Side-chain swaps in a minibinder against a DUF4296 protein

The target is a DUF4296 domain-containing protein from the Bacteroidota/Chlorobiota group.

Target sequence: MRIFLIIFSTLLFGCSKQKPVLSQADREFASIMVEVYLANGLANQLKNGNRDSFRNVLVYDILKNNDLDTMTFNRQIKKFEQNPEKFKLLYDTINRRLEVLRGNK

Starting binder sequence: SNPDDNPFLLAVKVFAKKGNLPMLILIVGGVQGGDDAEELKAAASDPKKAKKAIKKILRKYAKENPEVADVVDELIDLIDEIPDDDD

Here is the predicted structure of the unmutated complex.
């Protein structure tokens, strides 16, 4: 059992060498998600009016300006949800870009 | 404590850099509210008037939040670079 567990741990390490990477299209999608994240933050600051309506208008215009319709956007999100390690990498990329934006003053 | 952590100022920065005046009008007019925001919405079809109204709101924001005055000055410079005579 002790020696077998050591060999088994080595095999698991070998299998984990295939880490996902973001394609160029995924990195472009990350930039769109930065804008969407900001739209959500803005909606939460809305003092008067309907927050959900305001957020939806902003997101619609963000997608339109990036030549992306709602169905395609939702399909891309679903693709990421089906790959949690890649989705975490996307999320980390969005956060890093927000930090650059905050410090790139 | 970082003034740039405010989603409003970050969003203005992003869309000013893109030159997206319609989005700036939506963001600034929607979030800030008040008579100045209604003036901005009424000026939405005139880029020169819209830019002037946005800058007026941002200057007021900086007056109320002095710690971000330098950030706001940079945003105003970015907005000034947005074309307003391509009719």

All structures and binding changes here are computed, not measured, and each outcome reflects how a structure prediction model rates that variant's interface.

The first mutant changes binder proline 7 to isoleucine. Pro7, in the first helix, rests against the target's Gly41. The mutant is expected to be a stronger binder and becomes the current lead. Ile7 touches Leu38 and Gln45 as well as Gly41, and the binder's second helix adds contacts with target Leu58 and Asp61. Glycine has no side chain, so it probably leaves a hollow that a branched, nonpolar residue covers better than proline.

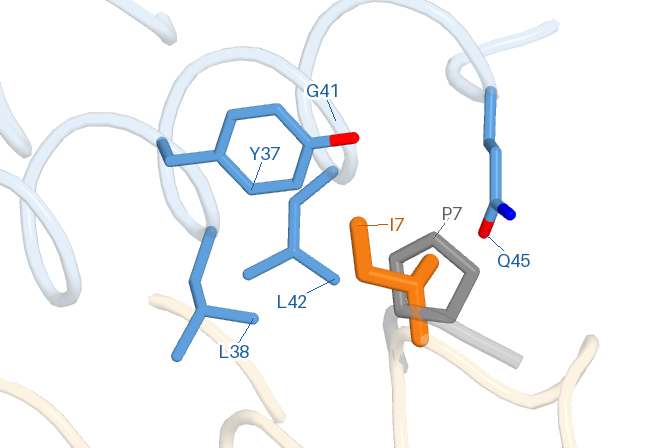
Proline 7 to isoleucine near target Leu38, Gly41 and Gln45, with the old side chain in gray, the new one in orange and target residues in blue. Throughout, dashed lines are the polar contacts of just the one model drawn; the text counts only contacts that most of the models share.

In the second helix, binder glycine 30 goes to lysine. Gly30 only grazes the target's Leu46 and Phe54. This swap is predicted to boost binding and joins the lead. Lys30 lies against both residues, although a few contacts fade elsewhere, including that of binder Val31 with Phe54. Lysine's long hydrocarbon stem can probably cover this greasy patch while its charged tip stays in water.

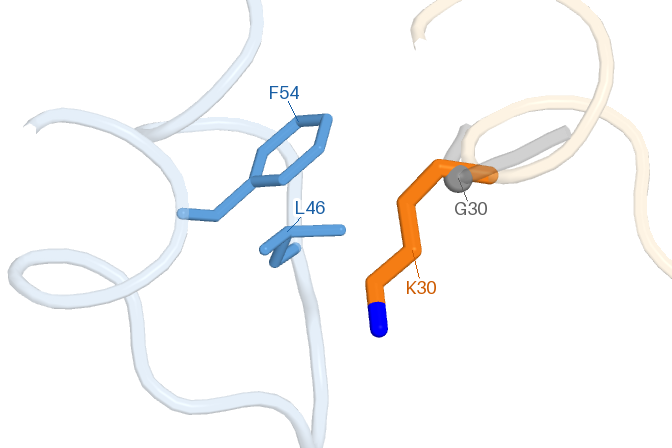
Glycine 30 to lysine, beside target Leu46 and Phe54.

Next comes valine 14 to tyrosine, at a first-helix position that touches the target's Leu38 and Leu101. The swap is predicted to be tolerated, with no clear gain, so the lead keeps valine. Tyr14 retains both leucines, reaches target Val34 and hydrogen bonds to Glu35. However, binder Lys18 loses its salt bridge to that same glutamate and its hydrogen bond to Asn66, so gains and losses may cancel.

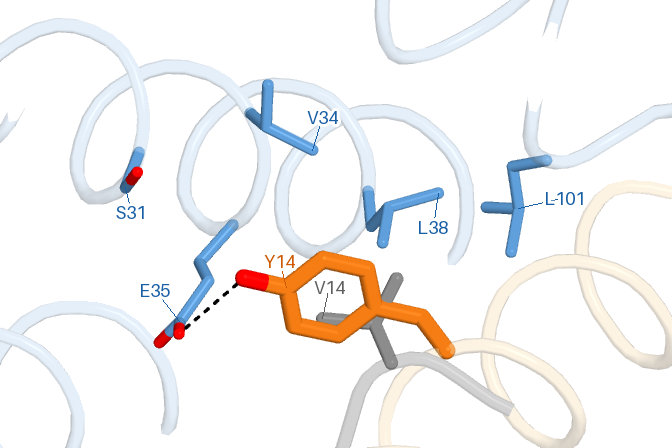
Valine 14 to tyrosine, among target Val34, Glu35, Leu38 and Leu101.

One helical turn back, binder leucine 10 becomes phenylalanine. In the current lead, Leu10 sits against the target's Leu101 and Arg102. The mutant scores far below the lead and is dropped. Phe10 touches target Leu38, Leu98 and Leu101 but leaves Arg102, and binder Lys13 no longer nestles against Leu101. A rigid ring may fit this space poorly, even though its neighbors are suitably nonpolar.

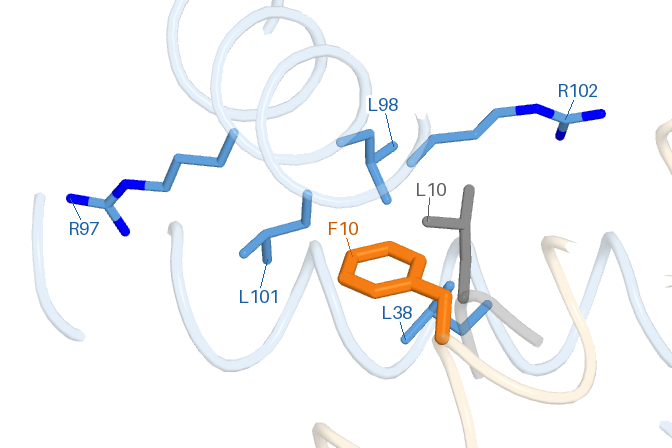
Leucine 10 to phenylalanine, with target Leu38, Leu98, Leu101 and Arg102.

Methionine 23 to arginine alters a second-helix residue that lies across the target's Leu58, Asp61 and Ile62. The result is expected to be a weaker binder, and methionine stays. Arg23 keeps those neighbors and forms salt bridges with target Glu35 and Asp61, but binder Phe15 loses Ile62 and Lys18 loses Asn66. The salt bridges may not repay the cost of drawing a charge out of water into a partly nonpolar site.

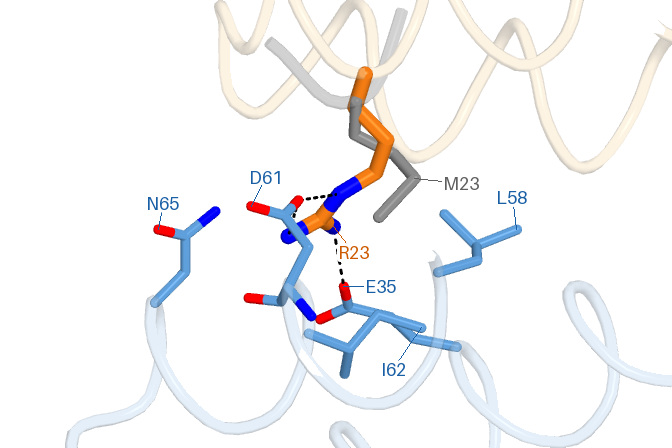
Methionine 23 to arginine, near target Glu35, Leu58, Asp61 and Ile62.

Further along that helix, leucine 26 is swapped to tyrosine. Leu26 leans on the target's Val57 and Leu58. The change is predicted to diminish binding and is not kept. Tyr26 holds both contacts and adds target Phe54, so the contacts alone do not explain the loss. The stiff ring or its hydroxyl may be harder to accommodate than an aliphatic chain.

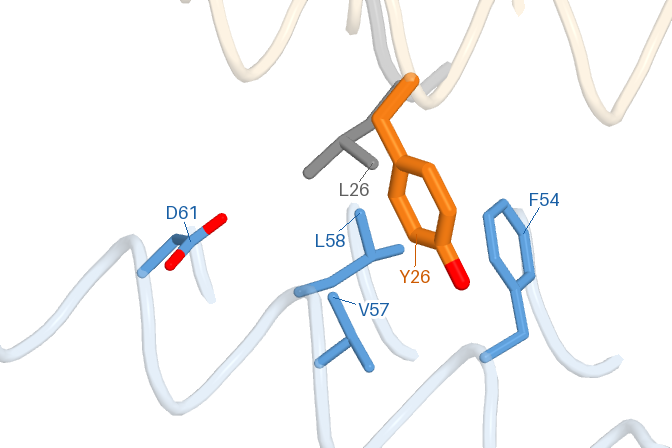
Leucine 26 to tyrosine, alongside target Phe54, Val57 and Leu58.

In the binder's N-terminal loop, aspartate 4 goes to tryptophan. Asp4 lies against the target's Arg102. This swap is predicted to be advantageous, and the mutant takes over as the current lead. Trp4 has the same partner, while binder Asn2 gains a hydrogen bond to the Arg102 backbone and Leu10 picks up target Leu38. Binder Lys13 sits less snugly on Leu101. A broad aromatic ring is a good surface for arginine and may help settle the loop.

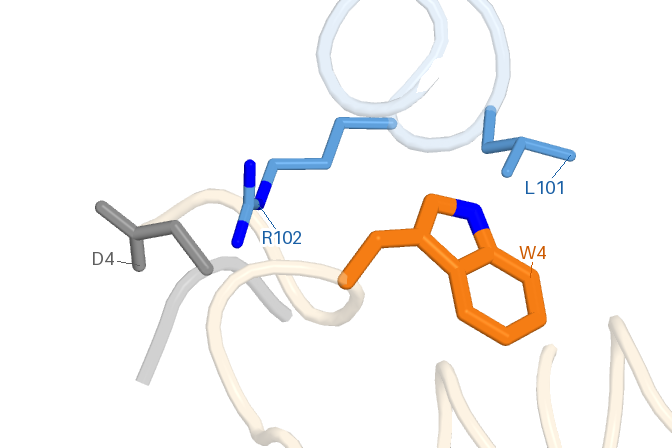
Aspartate 4 to tryptophan near target Leu101 and Arg102, with the old binder overlaid on the new pose.

In the same loop, asparagine 2 becomes aspartate. Asn2 hydrogen bonds to the target's Asn104 and to the backbone of Arg102. The mutant scores below the lead, which keeps asparagine. Asp2 loses both bonds and merely brushes Arg102. Asparagine's amide can donate hydrogen bonds and aspartate's carboxylate cannot, which probably matters more here than an attraction to the arginine's charge.

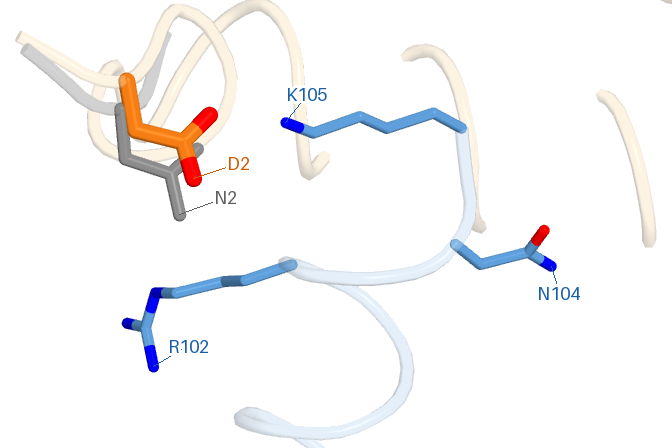
Asparagine 2 to aspartate, near target Arg102, Asn104 and Lys105.

Another mutant changes binder leucine 26 to methionine, again at the contact with target Val57 and Leu58. Predicted binding is essentially unchanged, and leucine remains. Met26 preserves both contacts and extends to target Asp61, while binder Phe8 slips off Leu42. Taken with the tyrosine result, this suggests that the site accepts a flexible, medium-sized nonpolar chain more readily than a ring.

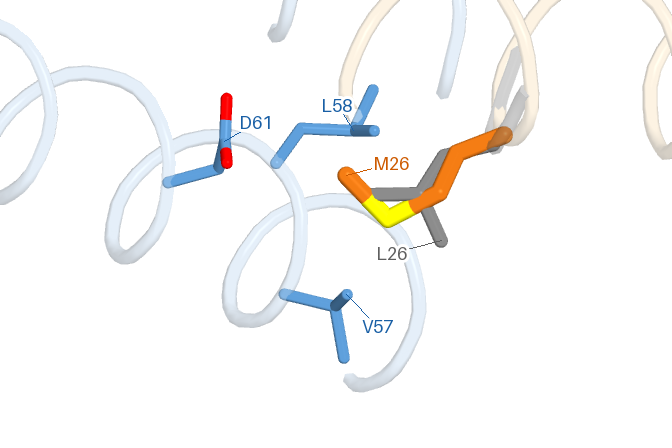
Leucine 26 to methionine, beside target Val57, Leu58 and Asp61.

Its neighbor, isoleucine 27, is changed to proline. Ile27 contacts the target's Leu42 and Leu58 from the second helix. The swap is predicted to be severely damaging and is discarded. Pro27 only skims target Leu42 and Leu46, and the binder settles in a different position, losing its Phe15 contact with Ile62, among others. Proline lacks the backbone NH that a helix needs, so it probably distorts this one while also removing nonpolar bulk.

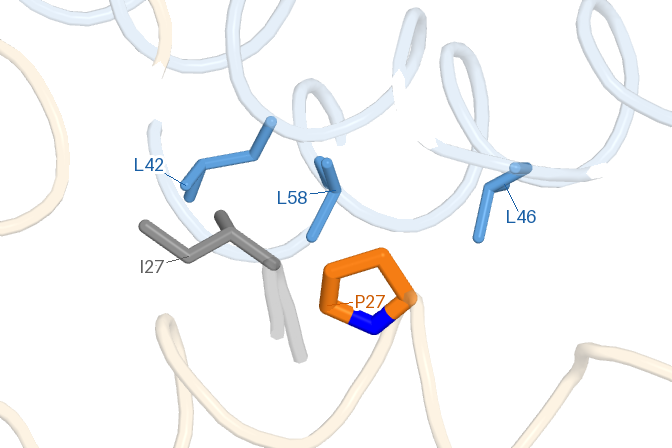
Isoleucine 27 to proline near target Leu42, Leu46 and Leu58, with the old binder superimposed on the new pose.

Back in the first helix, lysine 13 goes to glutamate. Lys13 hydrogen bonds to the backbone of target Leu101. This mutant is expected to be a much weaker binder, so lysine is retained. Glu13 hardly reaches Leu101, and the salt bridge from binder Asp5 to target Arg102 disappears. Leu101 lies near the C-terminal end of a helix, where exposed carbonyl oxygens are likely to welcome a positive donor and repel a negative charge.

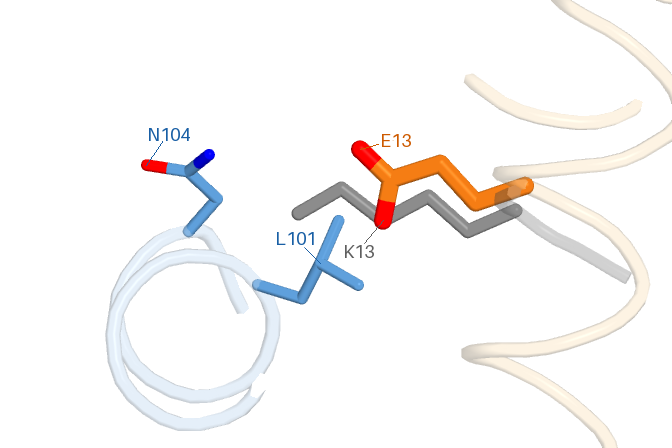
Lysine 13 to glutamate, near target Leu101 and Asn104.

Aspartate 73 to glutamate lengthens a residue in the binder's fifth helix that has no consistent contact with the target. The mutant scores level with the lead and is not adopted. Glu73 also stays clear of the target, and keeping the same charge away from the interface probably changes little.

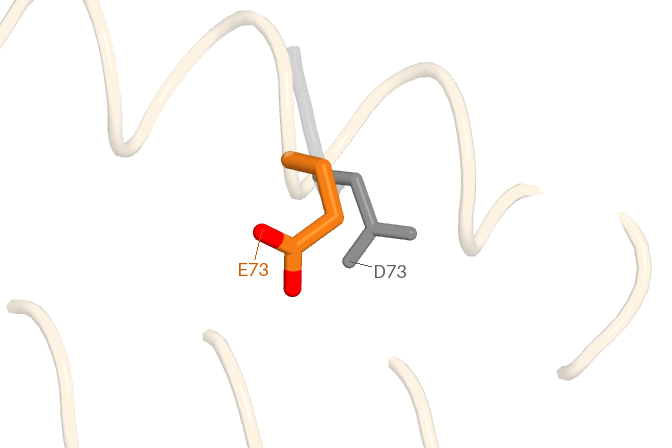
Aspartate 73 to glutamate, with no target residue near enough to show.

Binder lysine 13 to serine replaces the hydrogen-bond partner of the target's Leu101 backbone with a small, neutral residue. The swap is predicted to diminish binding and is set aside. Ser13 makes no lasting contact with the target, and binder Phe8 loses Leu42. Serine is apparently too short to supply the bond. Its penalty is milder than glutamate's, consistent with an added cost for negative charge here.

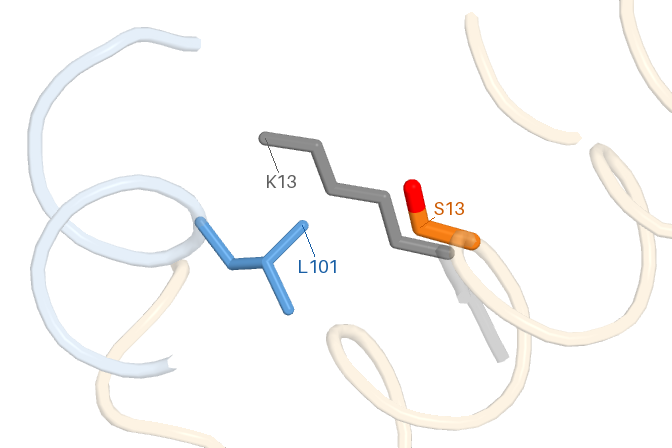
Lysine 13 to serine, near target Leu101.

Alanine 11 to leucine enlarges a first-helix residue of the binder that sits against the target's Leu42. The mutant falls far below the lead in predicted binding, and alanine stays. The binder is displaced, leaving Leu11 with no stable target contact. Binder Phe8 also loses Leu42, Val14 loses Leu38, and Asn2 loses its bond to Arg102. The helices probably approach so closely here that only a small side chain fits.

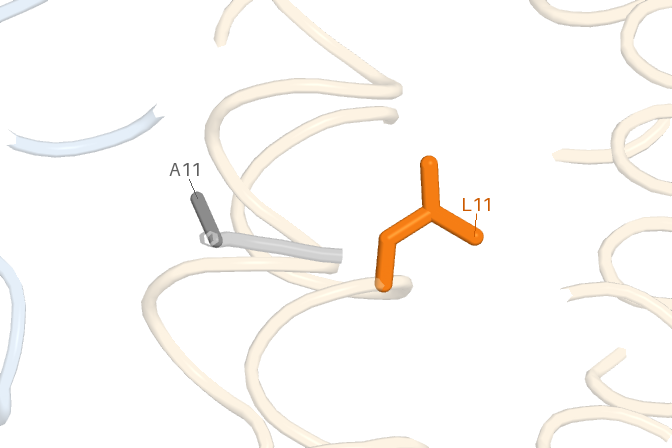
Alanine 11 to leucine, with the old binder overlaid on the new pose and no target residue close enough to draw.

Binder lysine 18 is next swapped to serine. From the first helix, Lys18 forms a salt bridge with the target's Glu35 and hydrogen bonds to Asn65 and Asn66. A weaker binder is expected, so the swap is not carried forward. Ser18 makes only glancing contact with Glu35 and Asn65, and binder Phe8 comes off Leu42. Tying this polar cluster together seems to take lysine's reach and positive charge.

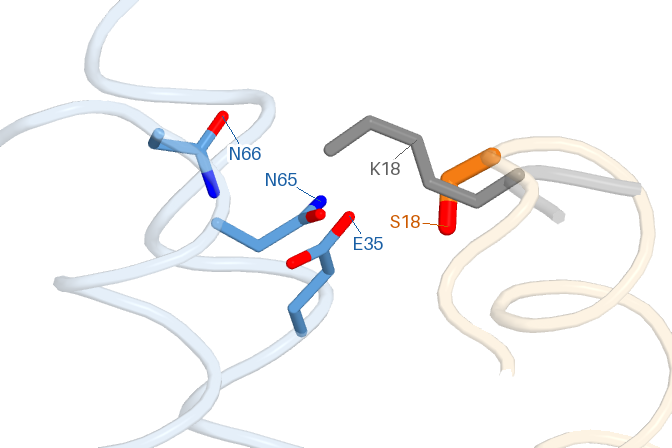
Lysine 18 to serine, with target Glu35, Asn65 and Asn66.

Isoleucine 7 to valine shortens the binder residue that covers target Leu38, Gly41 and Gln45. The change is predicted to be tolerated but brings no benefit, and the lead keeps isoleucine. Val7 holds Gly41 and Gln45 and gives up Leu38. The earlier gain over proline therefore probably owes more to a branched, nonpolar residue over Gly41 and Gln45 than to the Leu38 contact.

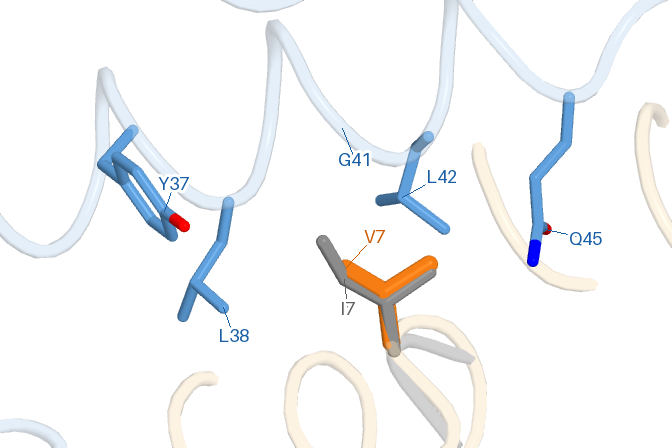
Isoleucine 7 to valine, near target Leu38, Gly41 and Gln45.

In the loop between the binder's first two helices, asparagine 20 becomes histidine. Asn20 hydrogen bonds to the target's Asp61 and rests against Asn65. This swap is predicted to be highly damaging and is left out. The mutant cannot be placed on the target with any certainty, so its contacts offer no explanation. Histidine might disturb the hydrogen bond or the turn itself, since asparagine readily adopts the backbone angles of tight loops.

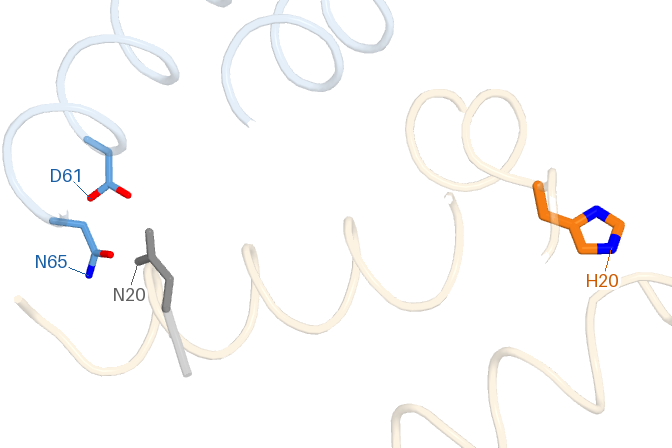
Asparagine 20 to histidine near target Asp61 and Asn65, with the variant superimposed on the earlier design's pose.

Proline 22 to alanine changes a residue early in the binder's second helix that makes only faint contact with target Asp61. The mutant scores about the same as the lead, and proline stays. Ala22 is just as loosely engaged, which suggests that this position contributes little to the interface.

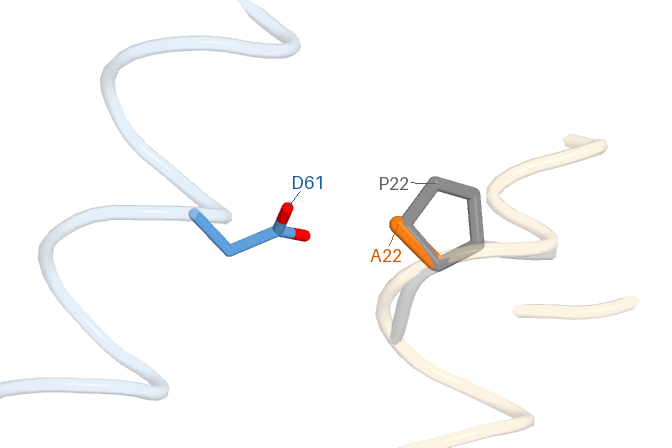
Proline 22 to alanine, near target Asp61.

The best design overall combines proline 7 to isoleucine, glycine 30 to lysine and aspartate 4 to tryptophan. It is expected to be a much stronger binder than the starting design, and its interface is predicted with confidence.

Final binder sequence: SNPWDNIFLLAVKVFAKKGNLPMLILIVGKVQGGDDAEELKAAASDPKKAKKAIKKILRKYAKENPEVADVVDELIDLIDEIPDDDD

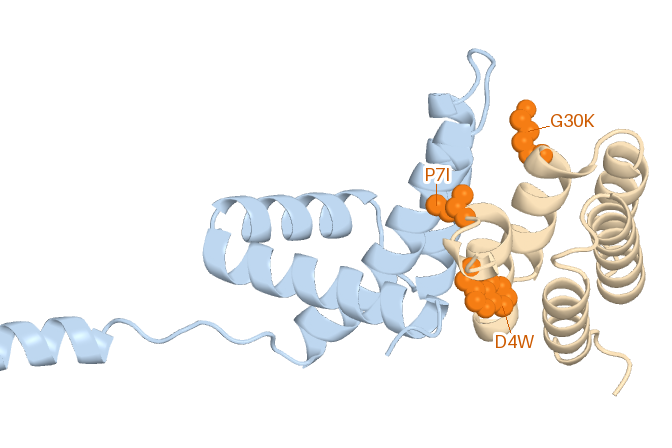
The whole final complex, with the target in pale blue, the binder in pale orange and the side chains that differ from the start as orange spheres.

For this target, the predictions favor a closely fitted nonpolar core over its Leu38, Leu42, Leu58, Ile62 and Leu101. On the binder, that means isoleucine or valine at position 7, leucine at 10, a small alanine at 11, methionine at 23, leucine or methionine at 26 and isoleucine at 27. Binder Phe8, Val14 and Phe15 complete this surface. At the margins, the predictions favor tryptophan at 4 against target Arg102 and a long lysine at 30 over target Leu46 and Phe54.

Around the core, they favor polar side chains with the reach and chemistry to donate hydrogen bonds. Binder Asn2 and Lys13 meet the target backbone at Arg102 and Leu101, Lys18 engages Glu35, Asn65 and Asn66, and Asn20 pairs with Asp61. The changes to avoid, as modelled, are rings at binder positions 10 and 26, bulk at 11, arginine at 23, proline at 27, histidine at 20, negative charge at 2 or 13, and shortening of the lysines at 13 and 18. Extra contacts alone do not assure better predicted binding, especially when they come at the expense of existing ones.